# Mutating a helical minibinder against a DUF4375 protein

The target is a bacterial protein containing a DUF4375 domain.

Target sequence: MAETGRLSPKTVVVLRLIADGQGYGQIVDGHPSITYLDIFAAAREALELNEAPSDYQQRLVAIKAEFPMAYEPWSAEDDEHLQAMHAAEDSMAEMVETFQRQPSAIRSRLSKLGLS

Its site is largely helical, with a hydrophobic surface formed by Ile18, Tyr24, Tyr36, Leu37, Ile39, Phe40, Ala43, Ala46 and Leu47, and polar groups supplied by Arg44, Asn50 and Glu51. A 90-residue minibinder meets it mainly through the binder's second and third helices.

Starting binder: SSEEDFDRYEAQLSSTDKKILLIQFRAFIEGVSEGAFTDEEMYEQAEFLRSRFNRMLDRPDSEDISPEERAILEKMLEQVEDIMQDYFGQ

Co-folded model of the target and the binder:
Amino acid sequence: MAETGRLSPKTVVVLRLIADGQGYGQIVDGHPSITYLDIFAAAREALELNEAPSDYQQRLVAIKAEFPMAYEPWSAEDDEHLQAMHAAEDSMAEMVETFQRQPSAIRSRLSKLGLS
Amino acid sequence: SSEEDFDRYEAQLSSTDKKILLIQFRAFIEGVSEGAFTDEEMYEQAEFLRSRFNRMLDRPDSEDISPEERAILEKMLEQVEDIMQDYFGQ
């Protein structure tokens, strides 16, 4: 069976309606069995099919081995700590050691906080 | 308008997985606006989106993300975080 056979019948219908250019409100209003939750779920199925689970899991394991906090949400406490380290002119290496995240993640968060 | 924002986002996102994630994000935003979700449904969807956006933004191999795409992903994450704060204090 081809890999495309993993999409549920409802997901196939939803994705075809989107591809046909219908707005999400039009889809929900015109199809009593389809809700916004169903559209969200259809996109989730498509995303998971597009991202091979074994490749994703292997990459995640490898990244987390080096950066244990990778892909975890930033807490308010960690934001305050990062701001303090930036104000103290601590190096990227010191920030990586403190937060256990990739340098790119630290740079991205500094930018979001308005510090870079 | 929000329709113009979604069209702009789609035009600037370079990969199939990012475009699919935009569909998911849009369904969430419009569903919240329409009052279509229970609190539990809203929380679960927001957590899923927040996790996905953080993963994309924090990955060491995300050098494939242009500055323009990064800004779009950050804006979408901000909107999800704003909803979490507004409805759940998180």

All structures and outcomes here are a model's predictions, unverified by measurement. Each trial mutates the incumbent, the best design so far, and is compared with it.

## Trial 1: Phe23 and Gln55

The binder receives phenylalanine in place of Ile23, which packs against the target's Ile18, Tyr24 and Ala43, and glutamine in place of Arg55, which pairs with the target's Glu51. Following these mutations, the target is predicted to be bound far worse. No reliable pose emerges. The ring may be too bulky for this space, although the second mutation cannot be excluded as a cause.

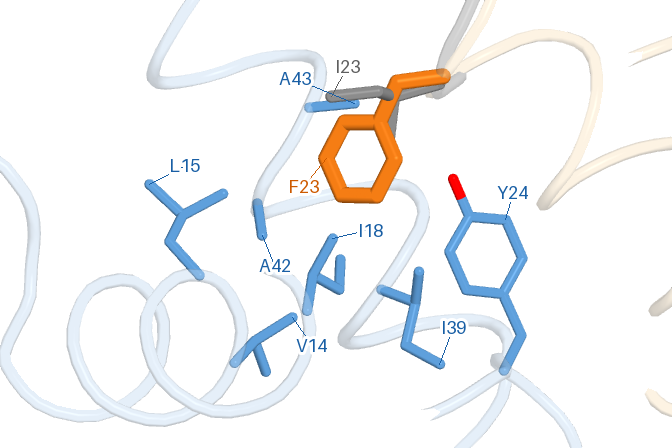
Phenylalanine in place of Ile23 near the target's Ile18, Tyr24 and Ala43, with the old side chain gray, the new one orange and target residues blue. Dashes in these pictures mark polar contacts in a single prediction; a bond that most other predictions lack is treated as absent in the text.

## Trial 2: Leu27 and Val57

Leucine goes in place of Ala27, which lies against the target's Tyr24, Ile39 and Phe40, and valine in place of Leu57, which has no steady contact. The pair seems to diminish predicted affinity sharply. The model cannot place the binder with confidence, plausibly because leucine overfills a space suited to a methyl group.

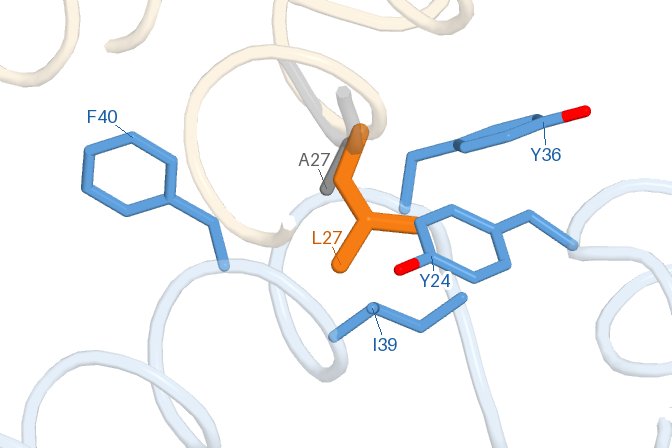
Leucine in place of Ala27, laid onto the earlier pose, with the target's Tyr24, Tyr36, Ile39 and Phe40.

## Trial 3: Trp57

Tryptophan is tried in place of the binder's Leu57, in helix 3 and outside the interface. With it, computed binding stays about level. The ring finds no lasting partner. The salt bridge from binder Arg55 to target Glu51 disappears, which suggests that it is dispensable.

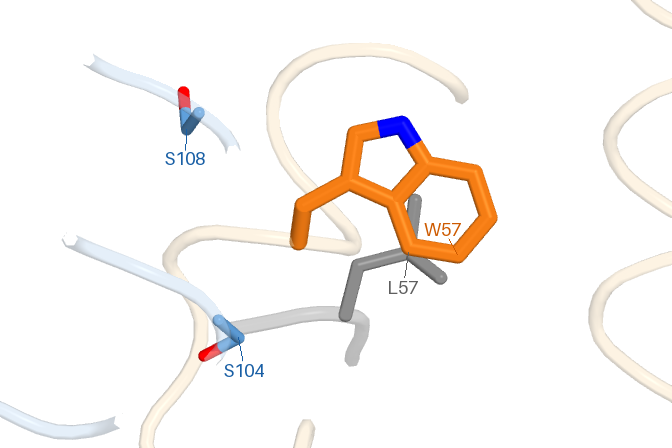
Tryptophan in place of Leu57, with the target's Ser104 and Ser108.

## Trial 4: Ile58

The binder takes isoleucine in place of Asp58, another helix 3 residue without a steady contact. Following this mutation, the target is expected to be bound about as well as before. Isoleucine makes no lasting contact either, and the starting design remains the incumbent.

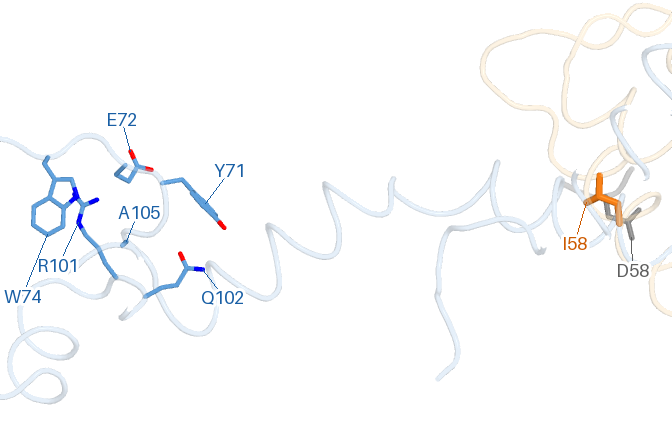
Isoleucine in place of Asp58, with target residues including Tyr71, Trp74 and Ala105.

## Trial 5: Met45 and His59

Methionine goes in place of Gln45, which rests on the target's Leu37 and Phe40, and histidine in place of Arg59, a loop residue with no regular partner. Together they seem to enhance predicted affinity, and both are carried forward. Met45 keeps the same neighbours, and its nonpolar chain probably suits them better than an amide. His59 makes no steady contact, while binder Asp17 gains packing on target Leu47 and a hydrogen bond to Asn50. Neither mutation is tested alone.

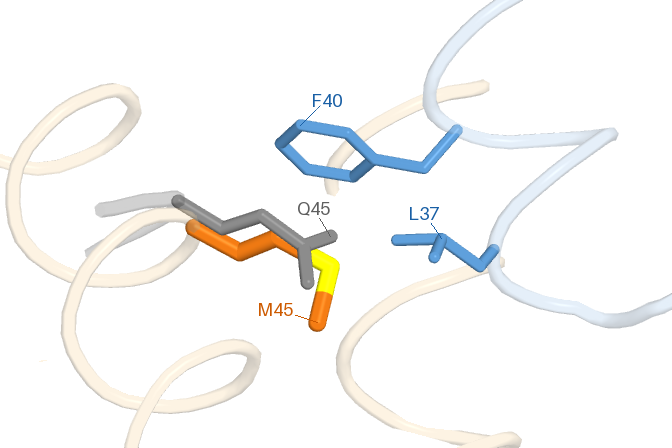
Methionine in place of Gln45, with the target's Leu37 and Phe40.

## Trial 6: Asn44 and His52

Asparagine goes in place of the binder's Glu44, which has no lasting contact, and histidine in place of Arg52, which packs on target Leu47 and pairs with Glu51. With these in place, modelled binding stays about level. The pose shifts, His52 only grazes Leu47, and binder Gln24 loses a hydrogen bond to the backbone of target Phe40. The Arg52 salt bridge appears not to be essential.

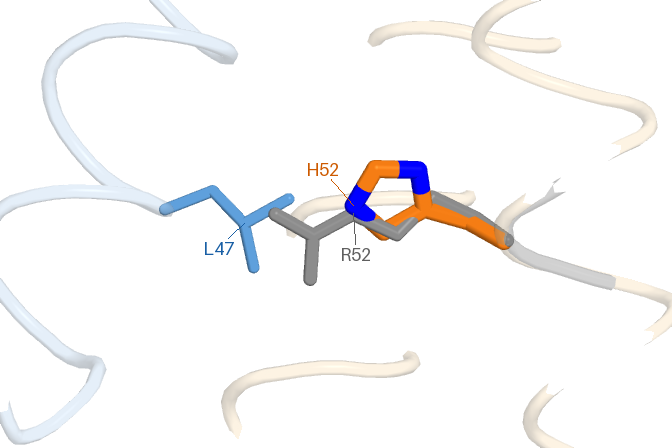
Histidine in place of Arg52 near the target's Leu47, with the old binder laid onto the new pose.

## Trial 7: Tyr70

Tyrosine is tried in place of Arg70, a helix 4 residue with no steady target contact. Following this mutation, the target is predicted to be bound about as well as by the incumbent. Tyr70 hydrogen-bonds to target Ser108, and further bonds reach the target's Tyr71 and Lys112, while the Gln24 bond is lost. These additions outside the main site bring no evident net gain.

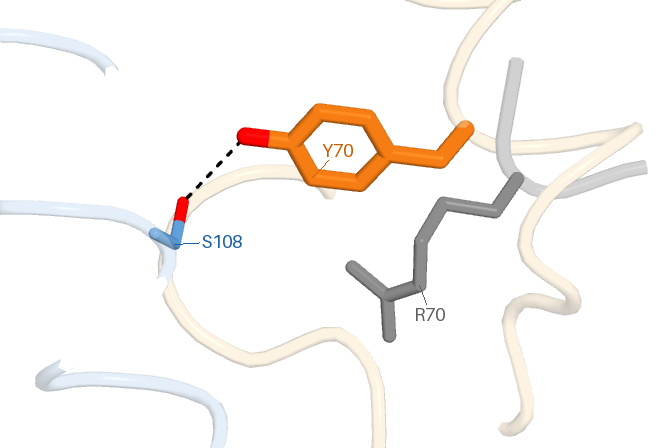
Tyrosine in place of Arg70, with the target's Ser108.

## Trial 8: Pro52 and Val58

The binder receives proline in place of Arg52, the partner of target Leu47 and Glu51, and valine in place of the uninvolved Asp58. The pair seems to diminish computed affinity. Pro52 still packs on Leu47 and Val58 finds no partner, while the salt bridge and Gln24's hydrogen bond are lost. Since trial 6 tolerates both losses, distortion of helix 3 by proline is the likelier explanation.

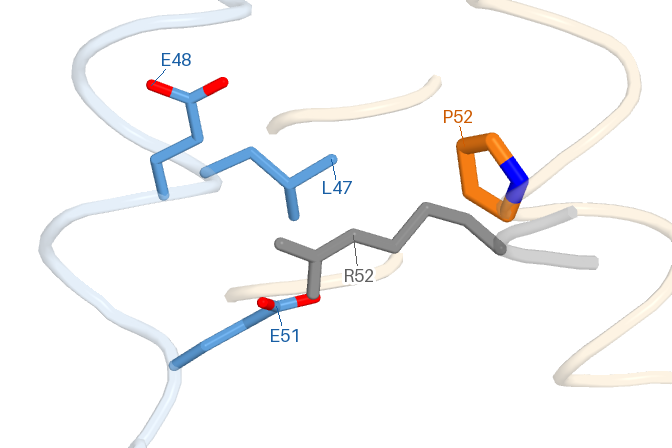
Proline in place of Arg52, with the target's Leu47, Glu48 and Glu51.

## Trial 9: Met24

Methionine goes in place of the binder's Gln24, which packs on the target's Phe40, Ala43 and Arg44 and hydrogen-bonds to the Phe40 backbone. With methionine in place, predicted binding rises, giving a new incumbent. Met24 gives up the bond but keeps the packing, and binder Phe48 trades target Phe40 for Leu47. A flexible nonpolar chain probably fits here without the cost of stripping water from an amide.

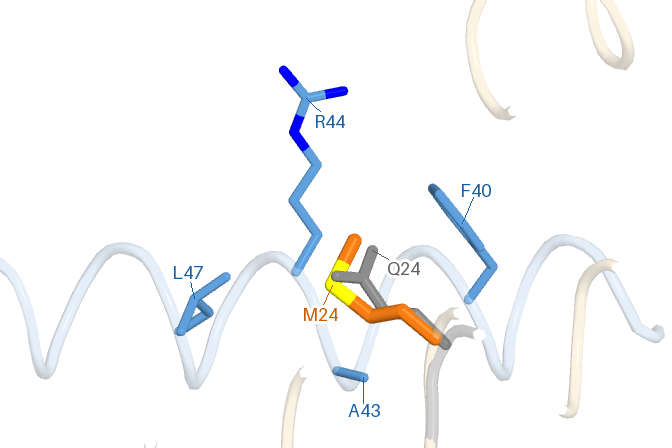
Methionine in place of Gln24, with the target's Phe40, Ala43, Arg44 and Leu47.

## Trial 10: Phe24 and Ala30

Phenylalanine goes in place of Met24, over the target's Phe40, Ala43 and Arg44, and alanine in place of Glu30, which lies against the target's Tyr24 and Tyr36. Following these mutations, the target is expected to be bound far worse. No dependable pose is found. A rigid ring may not fit where methionine does, or alanine may leave the tyrosines uncovered.

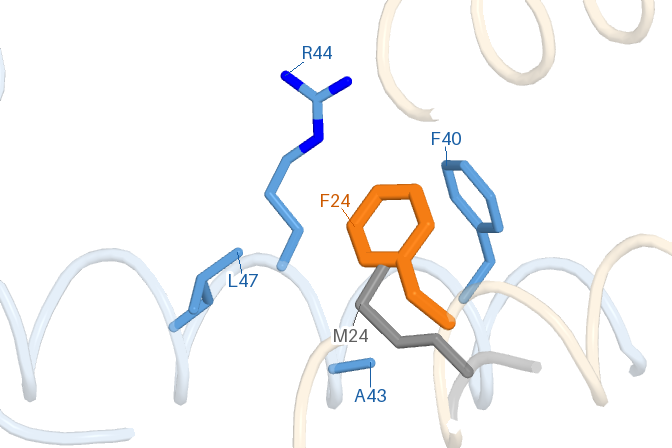
Phenylalanine in place of Met24, with the target's Phe40, Ala43, Arg44 and Leu47.

## Trial 11: Gly2 and Ile16

The binder takes glycine in place of Ser2, in helix 1, and isoleucine in place of Thr16, in helix 2. Neither original residue has a steady contact in the incumbent. The mutations seem to leave predicted affinity intact. Gly2 stays uninvolved, and Ile16 merely brushes target Asn50, probably burying too little surface to matter.

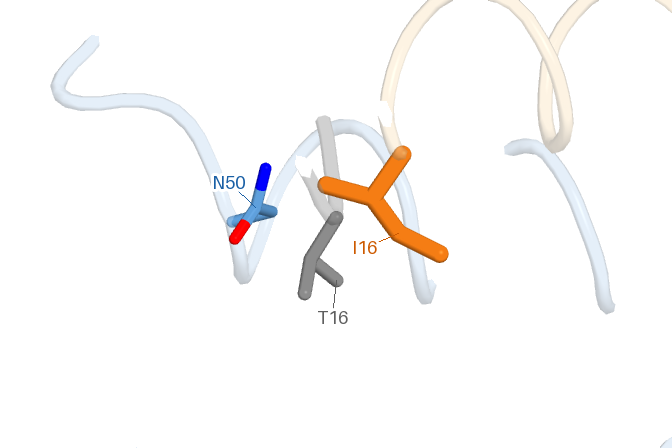
Isoleucine in place of Thr16, with the target's Asn50.

## Trial 12: Asp41 and Leu48

Aspartate goes in place of Glu41, which packs on target Leu37, and leucine in place of Phe48, which packs on target Arg44 and Leu47. With these in place, computed binding stays about level. Asp41 hardly reaches Leu37, while Leu48 rests on Phe40 and Arg44, and slight rearrangement brings binder Arg55 and His59 against target Tyr56 and Ile63. Position 48 apparently needs no aromatic ring.

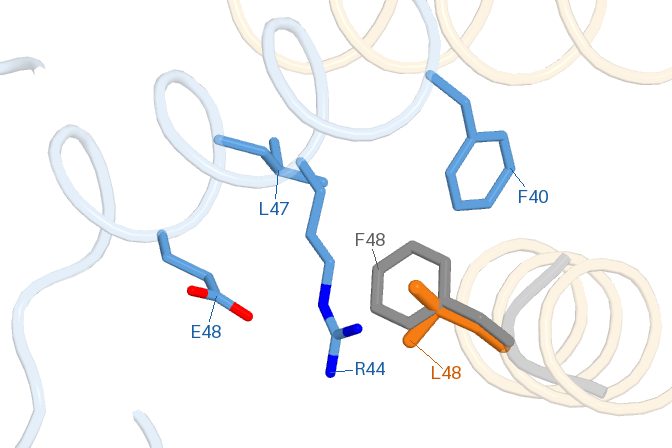
Leucine in place of Phe48, with the target's Phe40, Arg44, Leu47 and Glu48.

## Trial 13: Lys17 and Asn59

Lysine goes in place of Asp17, which touches target Leu47, bonds to Asn50 and lies near the like-charged Glu51. Asparagine goes in place of His59, which skims the target's Tyr71 and Ser104. Following these mutations, the target is predicted to be bound about as well as before. Lys17 forms a salt bridge with Glu51, and Asn59 bonds to the Tyr71 backbone. The gains may be offset by the loss of Asp17's contacts and of binder Glu30's packing on target Tyr24.

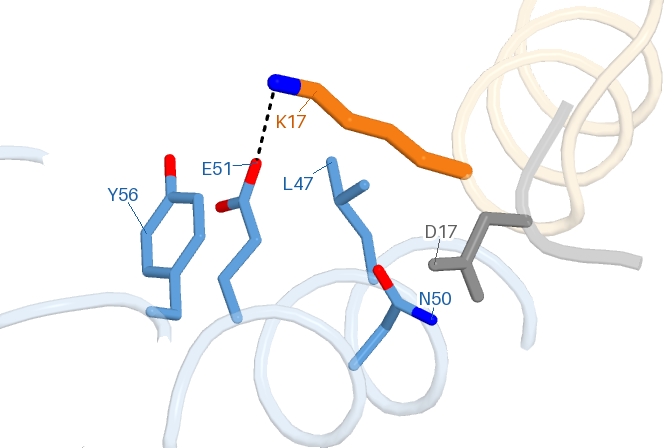
Lysine in place of Asp17, with the target's Leu47, Asn50, Glu51 and Tyr56.

## Trial 14: Asp41 and Met51

The binder receives aspartate in place of Glu41, beside target Leu37, and methionine in place of Ser51, which grazes target Tyr71. The pair seems to leave modelled affinity intact. Asp41 again loosens the Leu37 contact, and Met51 only brushes the target's Tyr56 and Tyr71. Both positions appear peripheral.

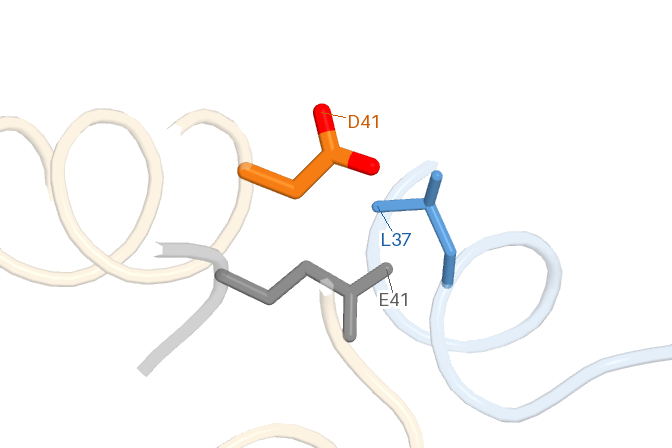
Aspartate in place of Glu41, with the target's Leu37.

## Trial 15: Lys13

Lysine is tried in place of the binder's Leu13, a loop residue without a steady target contact. With lysine in place, predicted binding falls. Lys13 packs on target Asn50 and bonds to its backbone, but the pose shifts and binder Ile23 leaves target Tyr24. The new contact at the edge may come at the expense of central packing.

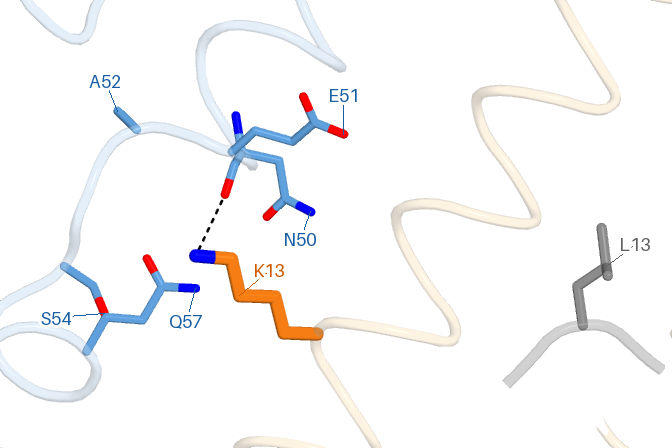
Lysine in place of Leu13 near the target's Asn50 and Glu51, with the old binder laid onto the new pose.

## Trial 16: Lys28 and Phe77

Lysine goes in place of Phe28, which packs on target Phe40, and phenylalanine in place of Leu77, a helix 4 residue that skims target Lys112. Following these mutations, the target is expected to be bound worse. Lys28 still reaches Phe40, Phe77 has no steady contact, and binder Met45 loses target Leu37. A charge probably suits this hydrophobic patch poorly, though Phe77 may also contribute.

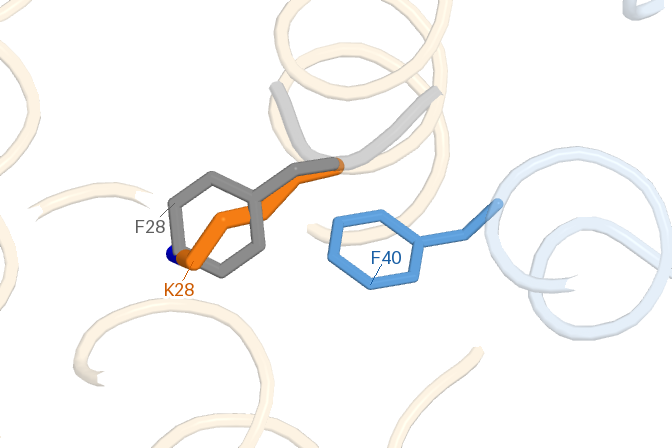
Lysine in place of Phe28 near the target's Phe40, with the old binder laid onto the new pose.

## Trial 17: Leu20 and Ala58

Leucine goes in place of Ile20, which packs on the target's Ala43, Ala46 and Leu47, and alanine in place of Asp58, which now touches target Ala105. Together they seem to enhance predicted affinity, and both are kept. Leu20 retains its neighbours, Ala58 has none, and binder Leu21 takes over from Phe48 against Leu47. Both new residues favor helices more than those they replace, which may help, but the contacts alone do not explain the gain.

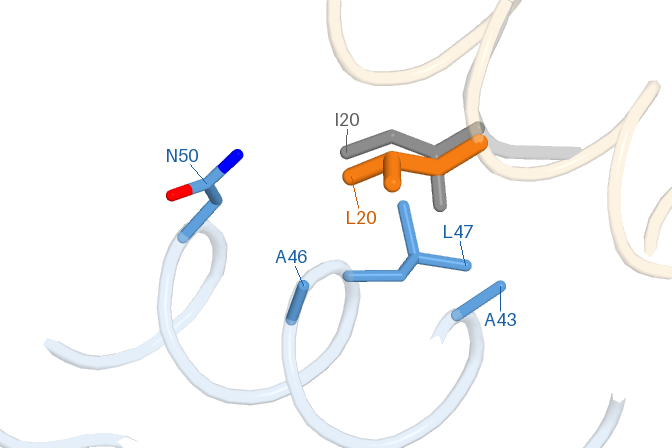
Leucine in place of Ile20, with the target's Ala43, Ala46, Leu47 and Asn50.

## What the target wants

The best design comes from trial 17 and carries Leu20, Met24, Met45, Ala58 and His59. It is predicted to bind far better than the start, with a confidently modelled interface.

Final binder: SSEEDFDRYEAQLSSTDKKLLLIMFRAFIEGVSEGAFTDEEMYEMAEFLRSRFNRMLAHPDSEDISPEERAILEKMLEQVEDIMQDYFGQ

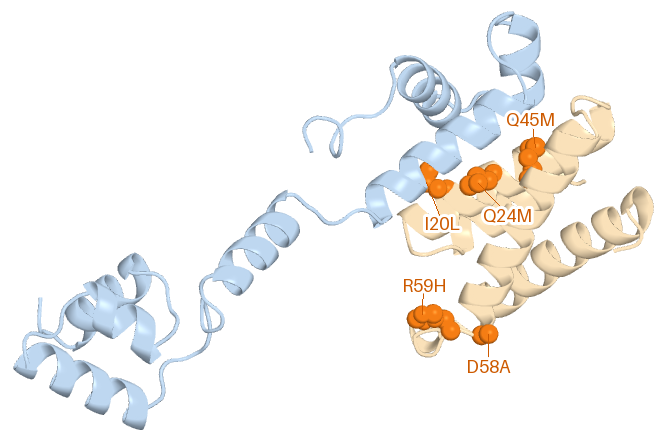
The final complex, with the target pale blue, the binder pale orange and side chains that differ from the start as orange spheres.

The predictions favor a close-fitting nonpolar face on binder helices 2 and 3. Leu20 and Leu21 cover target Leu47, Ile23 meets target Ile18 and Tyr24, and a small residue at 27 sits against Ile39 and Phe40. Around target Phe40, the favored binder residues are methionine at 24, the only improvement isolated, and probably methionine at 45 and phenylalanine at 28, supported by Leu49. Binder Glu30 and Phe37 cover target Tyr36, while position 48 appears to accept leucine or phenylalanine.

Added salt bridges and hydrogen bonds at the rim bring no clear predicted benefit. The computed results argue against lysine at binder position 13 and, less certainly because the mutations are paired, against bulkier residues at 23 and 27, a ring at 24, a charge at 28 and proline at 52.